Substitutions in a nanobody against ribosomal protein uL23

The target is large ribosomal subunit protein uL23 from Bacilli: MDARDIILRPVITEQTMGDLDDKRYTFEVDVRATKPQIKRAVEEIFDVQVEKINTANVRGKLKRQGRFVGYTKKSKKAIVKLSAASKDIQLFNEN

The starting nanobody, numbered sequentially along its chain: QVQLQESGGGLVQPGGSLRLSCAASGTTDGLFNMGWYRQAPGKERELVASILGASYIEYAESVEGRFTISRDNVKNTLYLQMNSLKPEDTAMYYCRDRYTDSWGQGTQVTVSS

Backbone model:
């Protein structure tokens, strides 16, 4: 599974922005990705050292569209802790 | 809901240059995982270039060294600089947000003498 297919987007909220001080980054990831796959993908994409990964599955939400009712797609979040020696993740260009 | 609008296409002679722009609105992740694709008549849509995060970039082999993808997060705009254009580059070019699987309407690039 390609790293670009594993790491989908950063999850940026007030809470996750506070986690950056602790070298913790939260990403939405492919639901099929395992912790080792996520670790390799993050290290490849951002050129960092990952100490620990926690994942959480997020259930789809019930949505109504006209007469039809269905669940939105499931998602998976990964909380990535970088080692103390690692550089920080650059999510976007500064230039 | 992300909305994408491409611009900058046109008619150009072989060896020429164009810069495509993709203006985005409604994005929640600042164009984190984006790509340029193209489709020539009678062919399948193909990846031209992708960008993920700050600098994780991929190019199709046929355009590597000639095309450059970039992003301006202040303007919420994705760019494709196309140099040394060839007739084979003639196609409709599309910008895609890979997370939402959203596509723009496309901009035509035509390379002919």
């Amino acid at each position: 599974m390609d790293a670009r297919d594993i790491i989908l987007r950063p999850v940026i909220t007030e809470q996750t922005m506070g986690d950056l001080d602790d070298k913790r980054y939260t990403f939405e990831v492919d639901v099929r990705a395992t912790k080792p796959q996520i670790k390799r993908a993050v290290e490849e994409i951002f050129d960092v050292q990952v100490e620990k990964i926690n994942t959480a599955n997020v259930r789809g939400k019930l949505k109504r569209q006209g007469r039809f009712v269905g669940y939105t797609k499931k998602s998976k979040k990964a909380i990535v802790k970088l080692s103390a020696a690692s550089k920080d993740i650059q999510l976007f260009n500064e230039n | 809901q992300v909305q994408l609008q491409e611009s900058g296409g046109g008619l150009v002679q072989p060896g020429g240059s164009l810069r495509l722009s993709c203006a985005a609105s409604g994005t929640t992740d600042g164009l984190f995982n984006m790509g340029w694709y193209r489709q020539a008549p009678g062919k399948e849509r193909e990846l031209v270039a992708s960008i993920l995060g700050a600098s994780y970039i991929e190019y199709a082999e046929s355009v590597e060294g000639r095309f450059t993808i970039s992003r301006d997060n202040v303007k919420n705009t994705l760019y494709l600089q196309m140099n040394s254009l060839k007739p084979e580059d003639t196609a409709m070019y599309y910008c895609r947000d890979r997370y939402t699987d959203s596509w723009g309407q496309g901009t035509q690039v035509t390379v002919s003498s």

Every structure, and every gain, loss or lack of change in binding, is computed rather than measured.

Trial 1 applies N33M/S50E/G53H to the starting design, the first template. N33 in CDR1 grazes target R4, I7 and L8, while in CDR2, S50 lies at the edge of R4 and G53 brushes L91 and N93. Predicted binding is greatly reduced, and the variant has no reliable placement. Three larger side chains may crowd the interface, and E50 could be repelled by target D5.

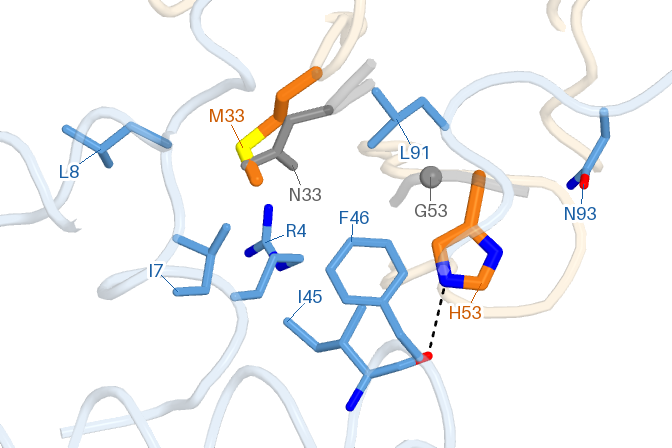
N33M and G53H near target R4, I7, L91 and N93, with old side chains gray, new ones orange and target residues blue. Each close-up shows one of several predicted models, with close polar atoms joined by dashes; a bond that most other predictions lack is treated as absent in the text.

Trial 2 is D29K/A54S. Binder D29 rests against target R9; A54 contacts Q90 and F92 and hydrogen bonds through its backbone to L91 and N93. The pair is predicted to be deleterious, and the binding mode becomes uncertain. Lysine may repel R9, or serine may suit the F92 surface less well than alanine.

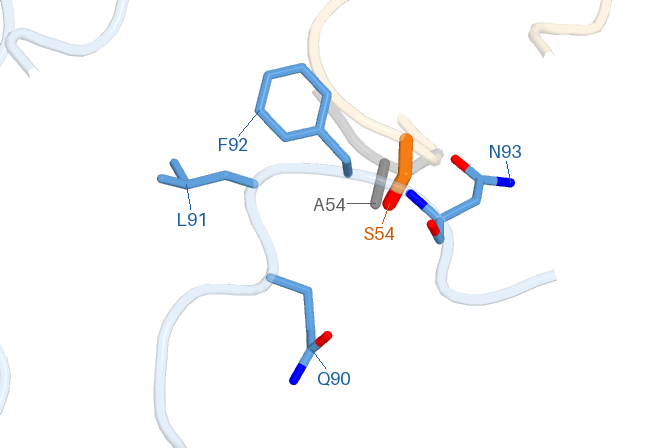
A54S overlaid on the template's pose, with target Q90, L91, F92 and N93.

Trial 3 is F32R/R98K/Y99V. Binder F32 lies against target L8, R9, P10, F46 and F92. In CDR3, R98 forms a salt bridge with D5, and Y99 covers L8 and hydrogen bonds to R9 and E28. Computed binding goes down sharply, with no dependable pose. Putting charge in a largely nonpolar site and losing two aromatic rings are plausible causes.

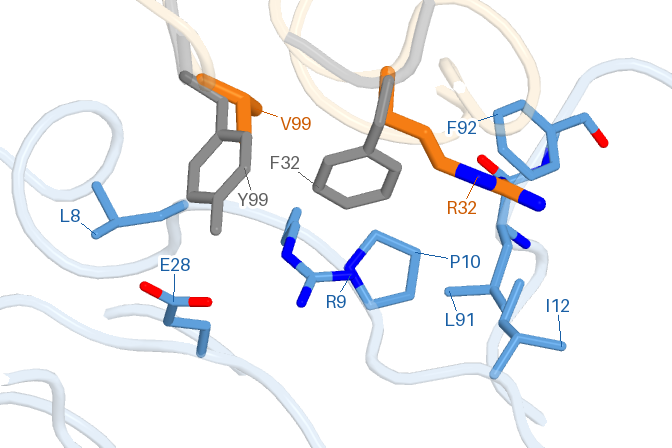
F32R and Y99V overlaid on the template's pose, with target L8, R9, P10, E28 and F92.

Trial 4 is G30D/S50R/Y99W. Binder G30 and S50 only skim target F92 and R4, respectively, while Y99 engages L8, R9 and E28. These substitutions are expected to enhance affinity, and the variant becomes the template. D30 now rests on F92, and R50 lies along R4 and forms salt bridges with D2 and D5. W99 still contacts L8 and R9 and hydrogen bonds to E28. Elsewhere, binder R96 gains a salt bridge to D5, while Y56 trades its hydrogen bond to E44 for one to R4. Better pairing with the target's acidic N-terminal residues probably helps, though no substitution is isolated.

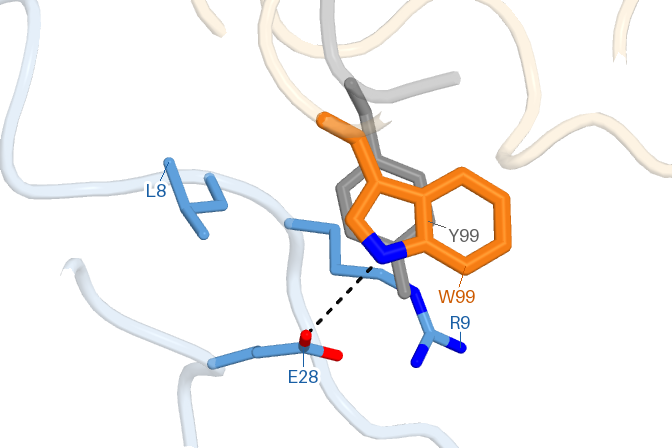
Y99W beside target L8, R9 and E28.

Trial 5 is R98Y/W99Y. Binder R98 contacts target L8 and forms salt bridges with the target's D5 and D30; W99 touches L8, R9 and E28. Predicted binding is much weaker, and no clear pose emerges. The smaller ring at 99 may cover L8 and R9 less well, but the two effects cannot be separated.

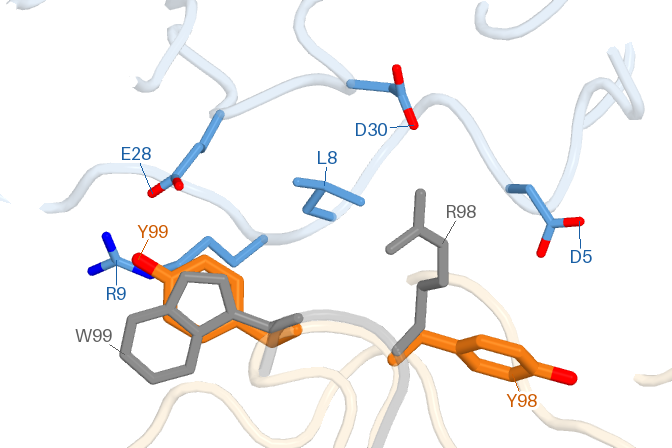
R98Y and W99Y overlaid on the template's pose, with target D5, L8, R9, E28 and D30.

Trial 6 is D30S/F32A/D101Y. Binder D30 touches target F92, F32 sits among R9, P10, F46, L91 and F92, and D101 makes no lasting contact. The set is predicted to be strongly deleterious, leaving the complex ill defined. Alanine probably leaves the space between those target residues unfilled.

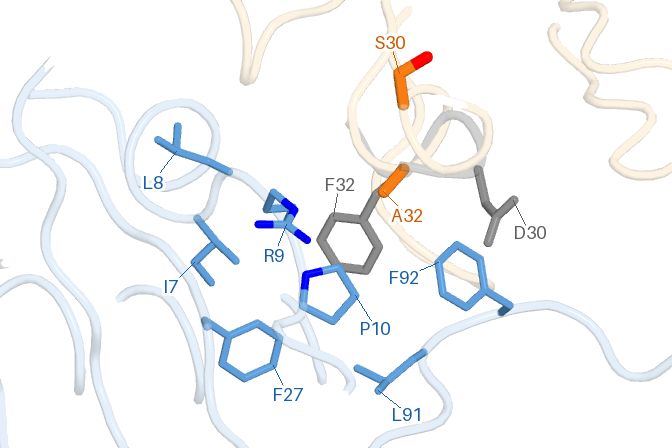
F32A and D30S overlaid on the template's pose, with target R9, P10, L91 and F92.

Trial 7 is F32L/A54G/R96L. Binder F32 occupies the site around target P10 and F46, A54 pairs with the L91 backbone, and R96 forms a salt bridge with D5. Computed binding drops steeply, without a trustworthy pose. Leucine lacks the flat ring at 32, glycine may loosen CDR2, and a charge pair is removed; any could contribute.

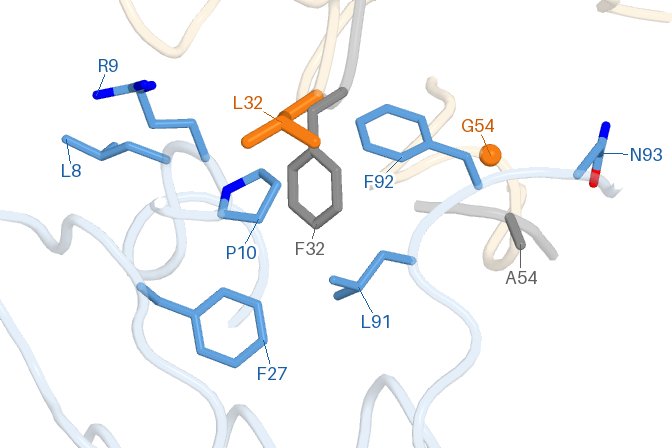
F32L and A54G overlaid on the template's pose, with target P10, L91, F92 and N93.

Trial 8 is D29P/F32V/L52F. Binder D29 touches target R9, F32 reaches P10, F46 and F92, and L52 leans on R4, I45 and F46. These changes are expected to reduce affinity greatly, and the binder's position is unresolved. Extra bulk at 52 apparently does not make up for less at 32, and proline may also distort CDR1.

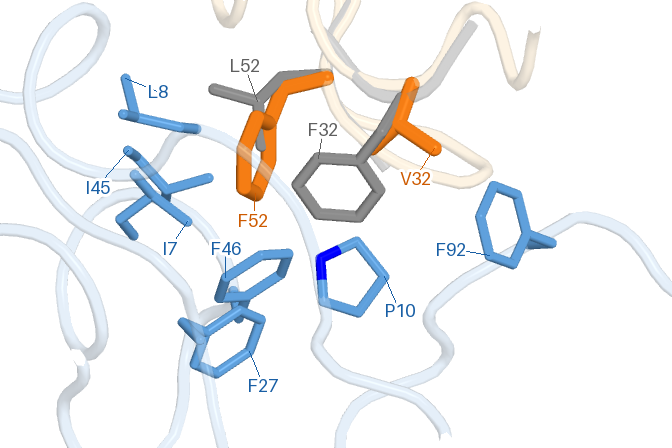
F32V and L52F overlaid on the template's pose, with target P10, I45, F46 and F92.

Trial 9 is L52I/Y56F/E58D, all in CDR2. L52 contacts target R4, I45 and F46, Y56 contacts I45 and hydrogen bonds to R4, and E58 forms a salt bridge with R4. Predicted binding is improved, making this the template. I52 and F56 both lie against R4 and I45, and D58 keeps the salt bridge. The hydrogen bond from 56, the F46 contact from 52 and binder R50's salt bridge to D2 all disappear. The fit around R4 may be snugger, but the contacts do not explain the gain.

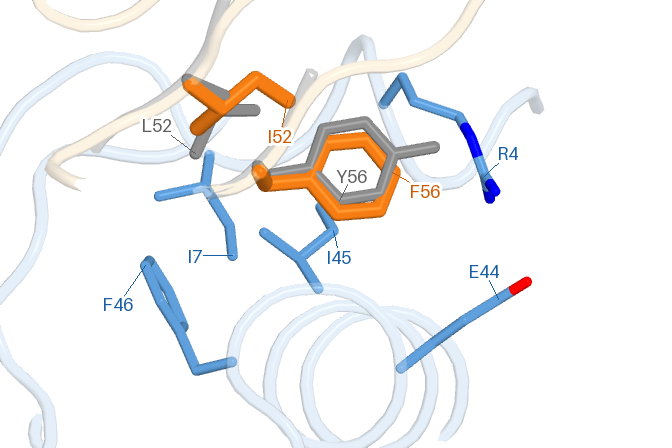
L52I and Y56F beside target R4, I45 and F46.

Trial 10 is G53E/F56I/W99F. Binder G53 grazes target L91, F56 covers R4 and I45, and W99 lies on L8 and R9 while hydrogen bonding to E28. Predicted binding is far weaker, with no credible pose. Phenylalanine cannot donate that hydrogen bond, isoleucine offers less surface, and position 53 may have no room for glutamate.

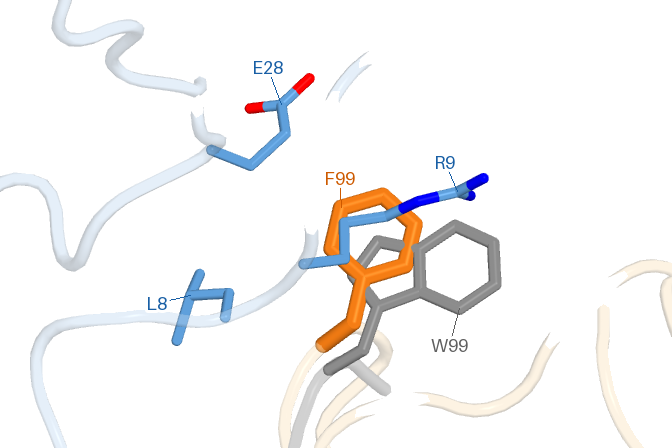
W99F beside target L8, R9 and E28.

Trial 11 is D29S/R98Y. Binder D29 touches target R9. R98 contacts L8 and forms salt bridges with the target's D5 and D30, but also lies near the target's positively charged R32. The pair is predicted to be beneficial and is carried into the template. S29 has no persistent contact, and Y98 only skims D5 and L8. Relief of repulsion from R32 might help, but the contacts give no clear reason. The salt bridges from 98 appear dispensable here, which suggests that trial 5 reflects W99Y or its different template.

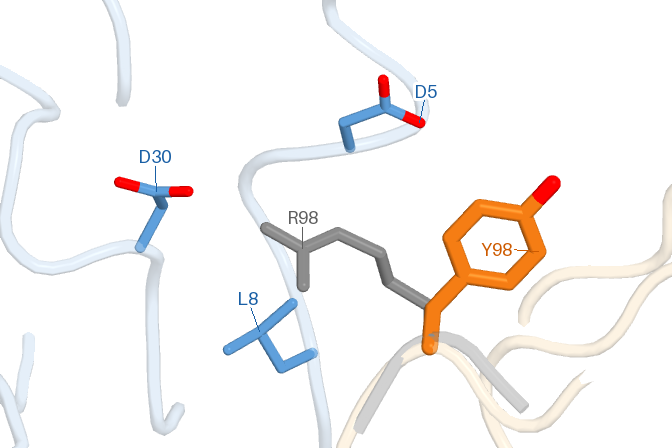
R98Y beside target D5, L8 and D30.

Trial 12 is D30E/A54E. Binder D30 rests on target F92, while A54 contacts F92 and hydrogen bonds through its backbone to Q90, L91 and N93. Computed binding goes down substantially. E54 still touches Q90, F92 and N93 but loses those hydrogen bonds, E30 makes no stable contact, and binder F32 loses L91 and F92. The longer side chains seem to displace this target loop from both CDR1 and CDR2.

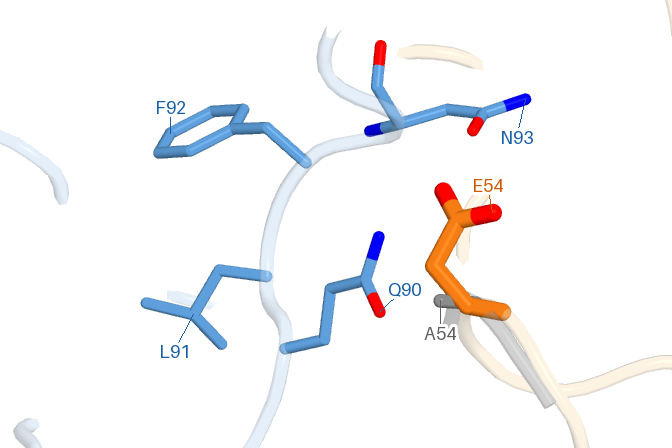
A54E beside target Q90, L91, F92 and N93.

Trial 13 is F32Y/N33E/A54V. Binder F32 is surrounded by target R9, P10, F27, F46, L91 and F92. N33 hydrogen bonds to the backbone of R4 and I7, and A54 pairs with the Q90–N93 loop. Predicted binding is severely reduced, and the pose is indeterminate. A buried hydroxyl, the loss of asparagine's hydrogen bond donor and a branched side chain against the loop could each be costly.

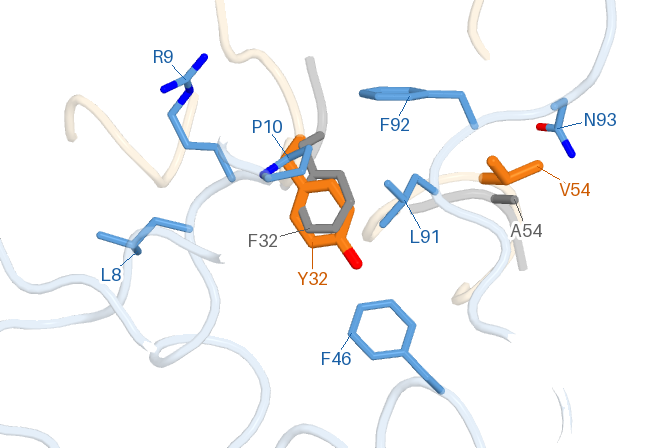
F32Y and A54V overlaid on the template's pose, with target P10, F46, L91 and F92.

Trial 14 is R50S/I52L/Y98F. Binder R50 forms a salt bridge with target D5 and hydrogen bonds to the R4 backbone; I52 contacts R4 and I45, and Y98 brushes D5 and L8. A large loss of affinity is expected, and no convincing complex forms. Serine is probably too short to replace R50, and the other two changes are more conservative.

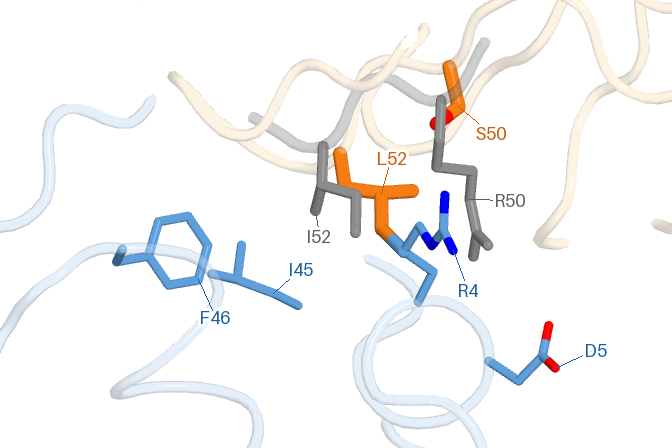
I52L and R50S beside target R4, D5, I45 and F46.

Trial 15 is D30G/A54P/Y98N. Binder D30 touches target F92, A54 makes backbone hydrogen bonds with the same loop, and Y98 lightly meets D5 and L8. The combination is predicted to be highly deleterious, with an uncertain pose. Proline has no backbone NH and likely disrupts the pairing, while glycine gives up side-chain contact with F92.

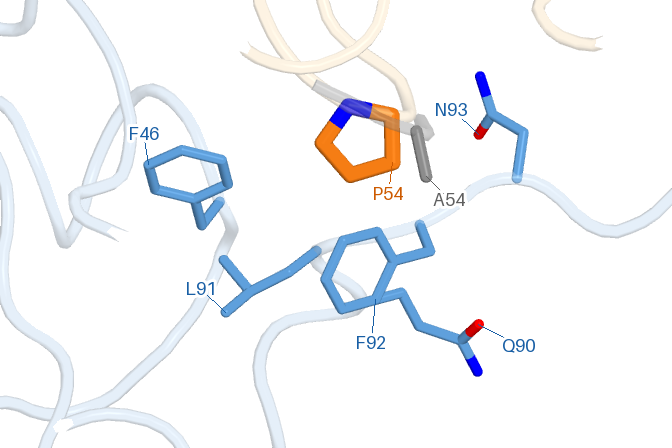
A54P beside target Q90, L91, F92 and N93.

Trial 16 is D30E/F32Y/R50S. Binder D30 and F32 both touch target F92, and R50 engages R4 and D5. Computed binding falls a long way, and the binder finds no settled position. Each substitution has already appeared in a variant with weaker predicted binding, so none can be singled out.

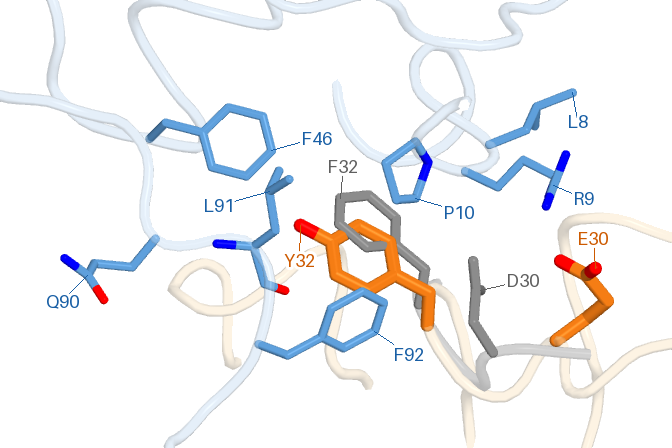
F32Y and D30E overlaid on the template's pose, with target P10, F46, L91 and F92.

Trial 17 is D30S/D58L/Y98M. Binder D30 contacts target F92, D58 forms a salt bridge with R4, and Y98 sits at the margin of D5 and L8. Predicted binding is much weaker, and the pose cannot be trusted. Leucine cannot balance the charge of R4, which may matter particularly with binder R50 also nearby.

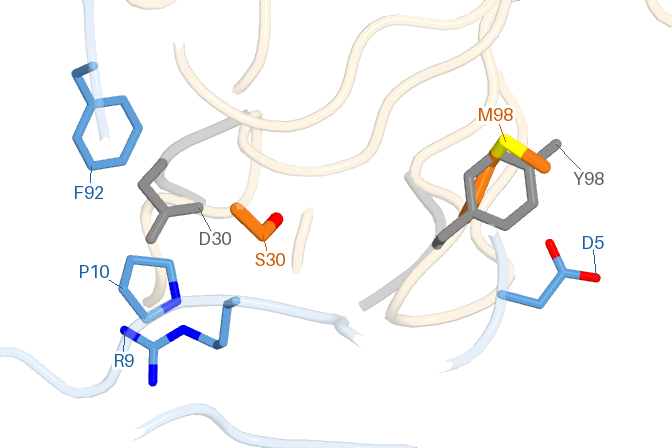
D30S and Y98M overlaid on the template's pose, with target D5, R9, P10 and F92.

The best design is the template from trial 11, carrying D29S/G30D/S50R/L52I/Y56F/E58D/R98Y/Y99W. Its predicted binding is far stronger than that of the start, and its interface is modelled with confidence.

Its sequence: QVQLQESGGGLVQPGGSLRLSCAASGTTSDLFNMGWYRQAPGKERELVARIIGASFIDYAESVEGRFTISRDNVKNTLYLQMNSLKPEDTAMYYCRDYWTDSWGQGTQVTVSS

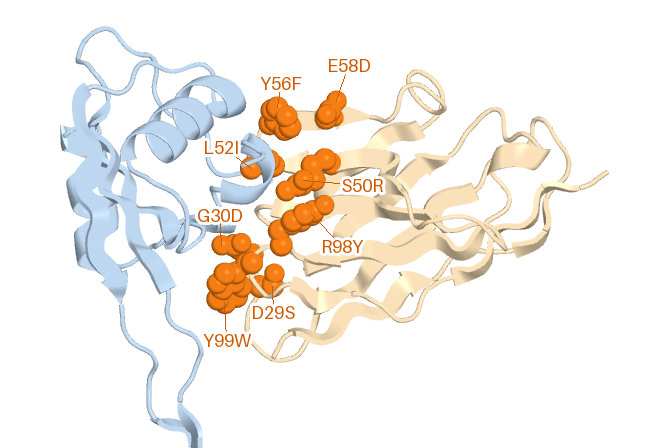
The final complex, with the target pale blue, the binder pale orange and side chains that differ from the start as orange spheres.

Because substitutions always come in groups, preferences at single positions remain inferences. The predictions favor phenylalanine at binder position 32, filling the largely nonpolar site formed by target P10, F27, F46, L91 and F92. They favor alanine at 54, whose backbone pairs with the Q90–N93 loop, with binder D30 and framework N73 also touching F92.

Around the target's N-terminus, they favor arginine at 50 for D5, a short acid at 58 for R4, and asparagine at 33 for the R4 and I7 backbone. Isoleucine at 52 and phenylalanine at 56 cover R4 and I45, and tryptophan at 99 spans L8 and R9 while hydrogen bonding to E28. Positions 29 and 98 need not be charged. The predictions argue against replacing F32 or A54, even conservatively, adding bulk at 53, shrinking W99, or removing the charges at 50 and 58.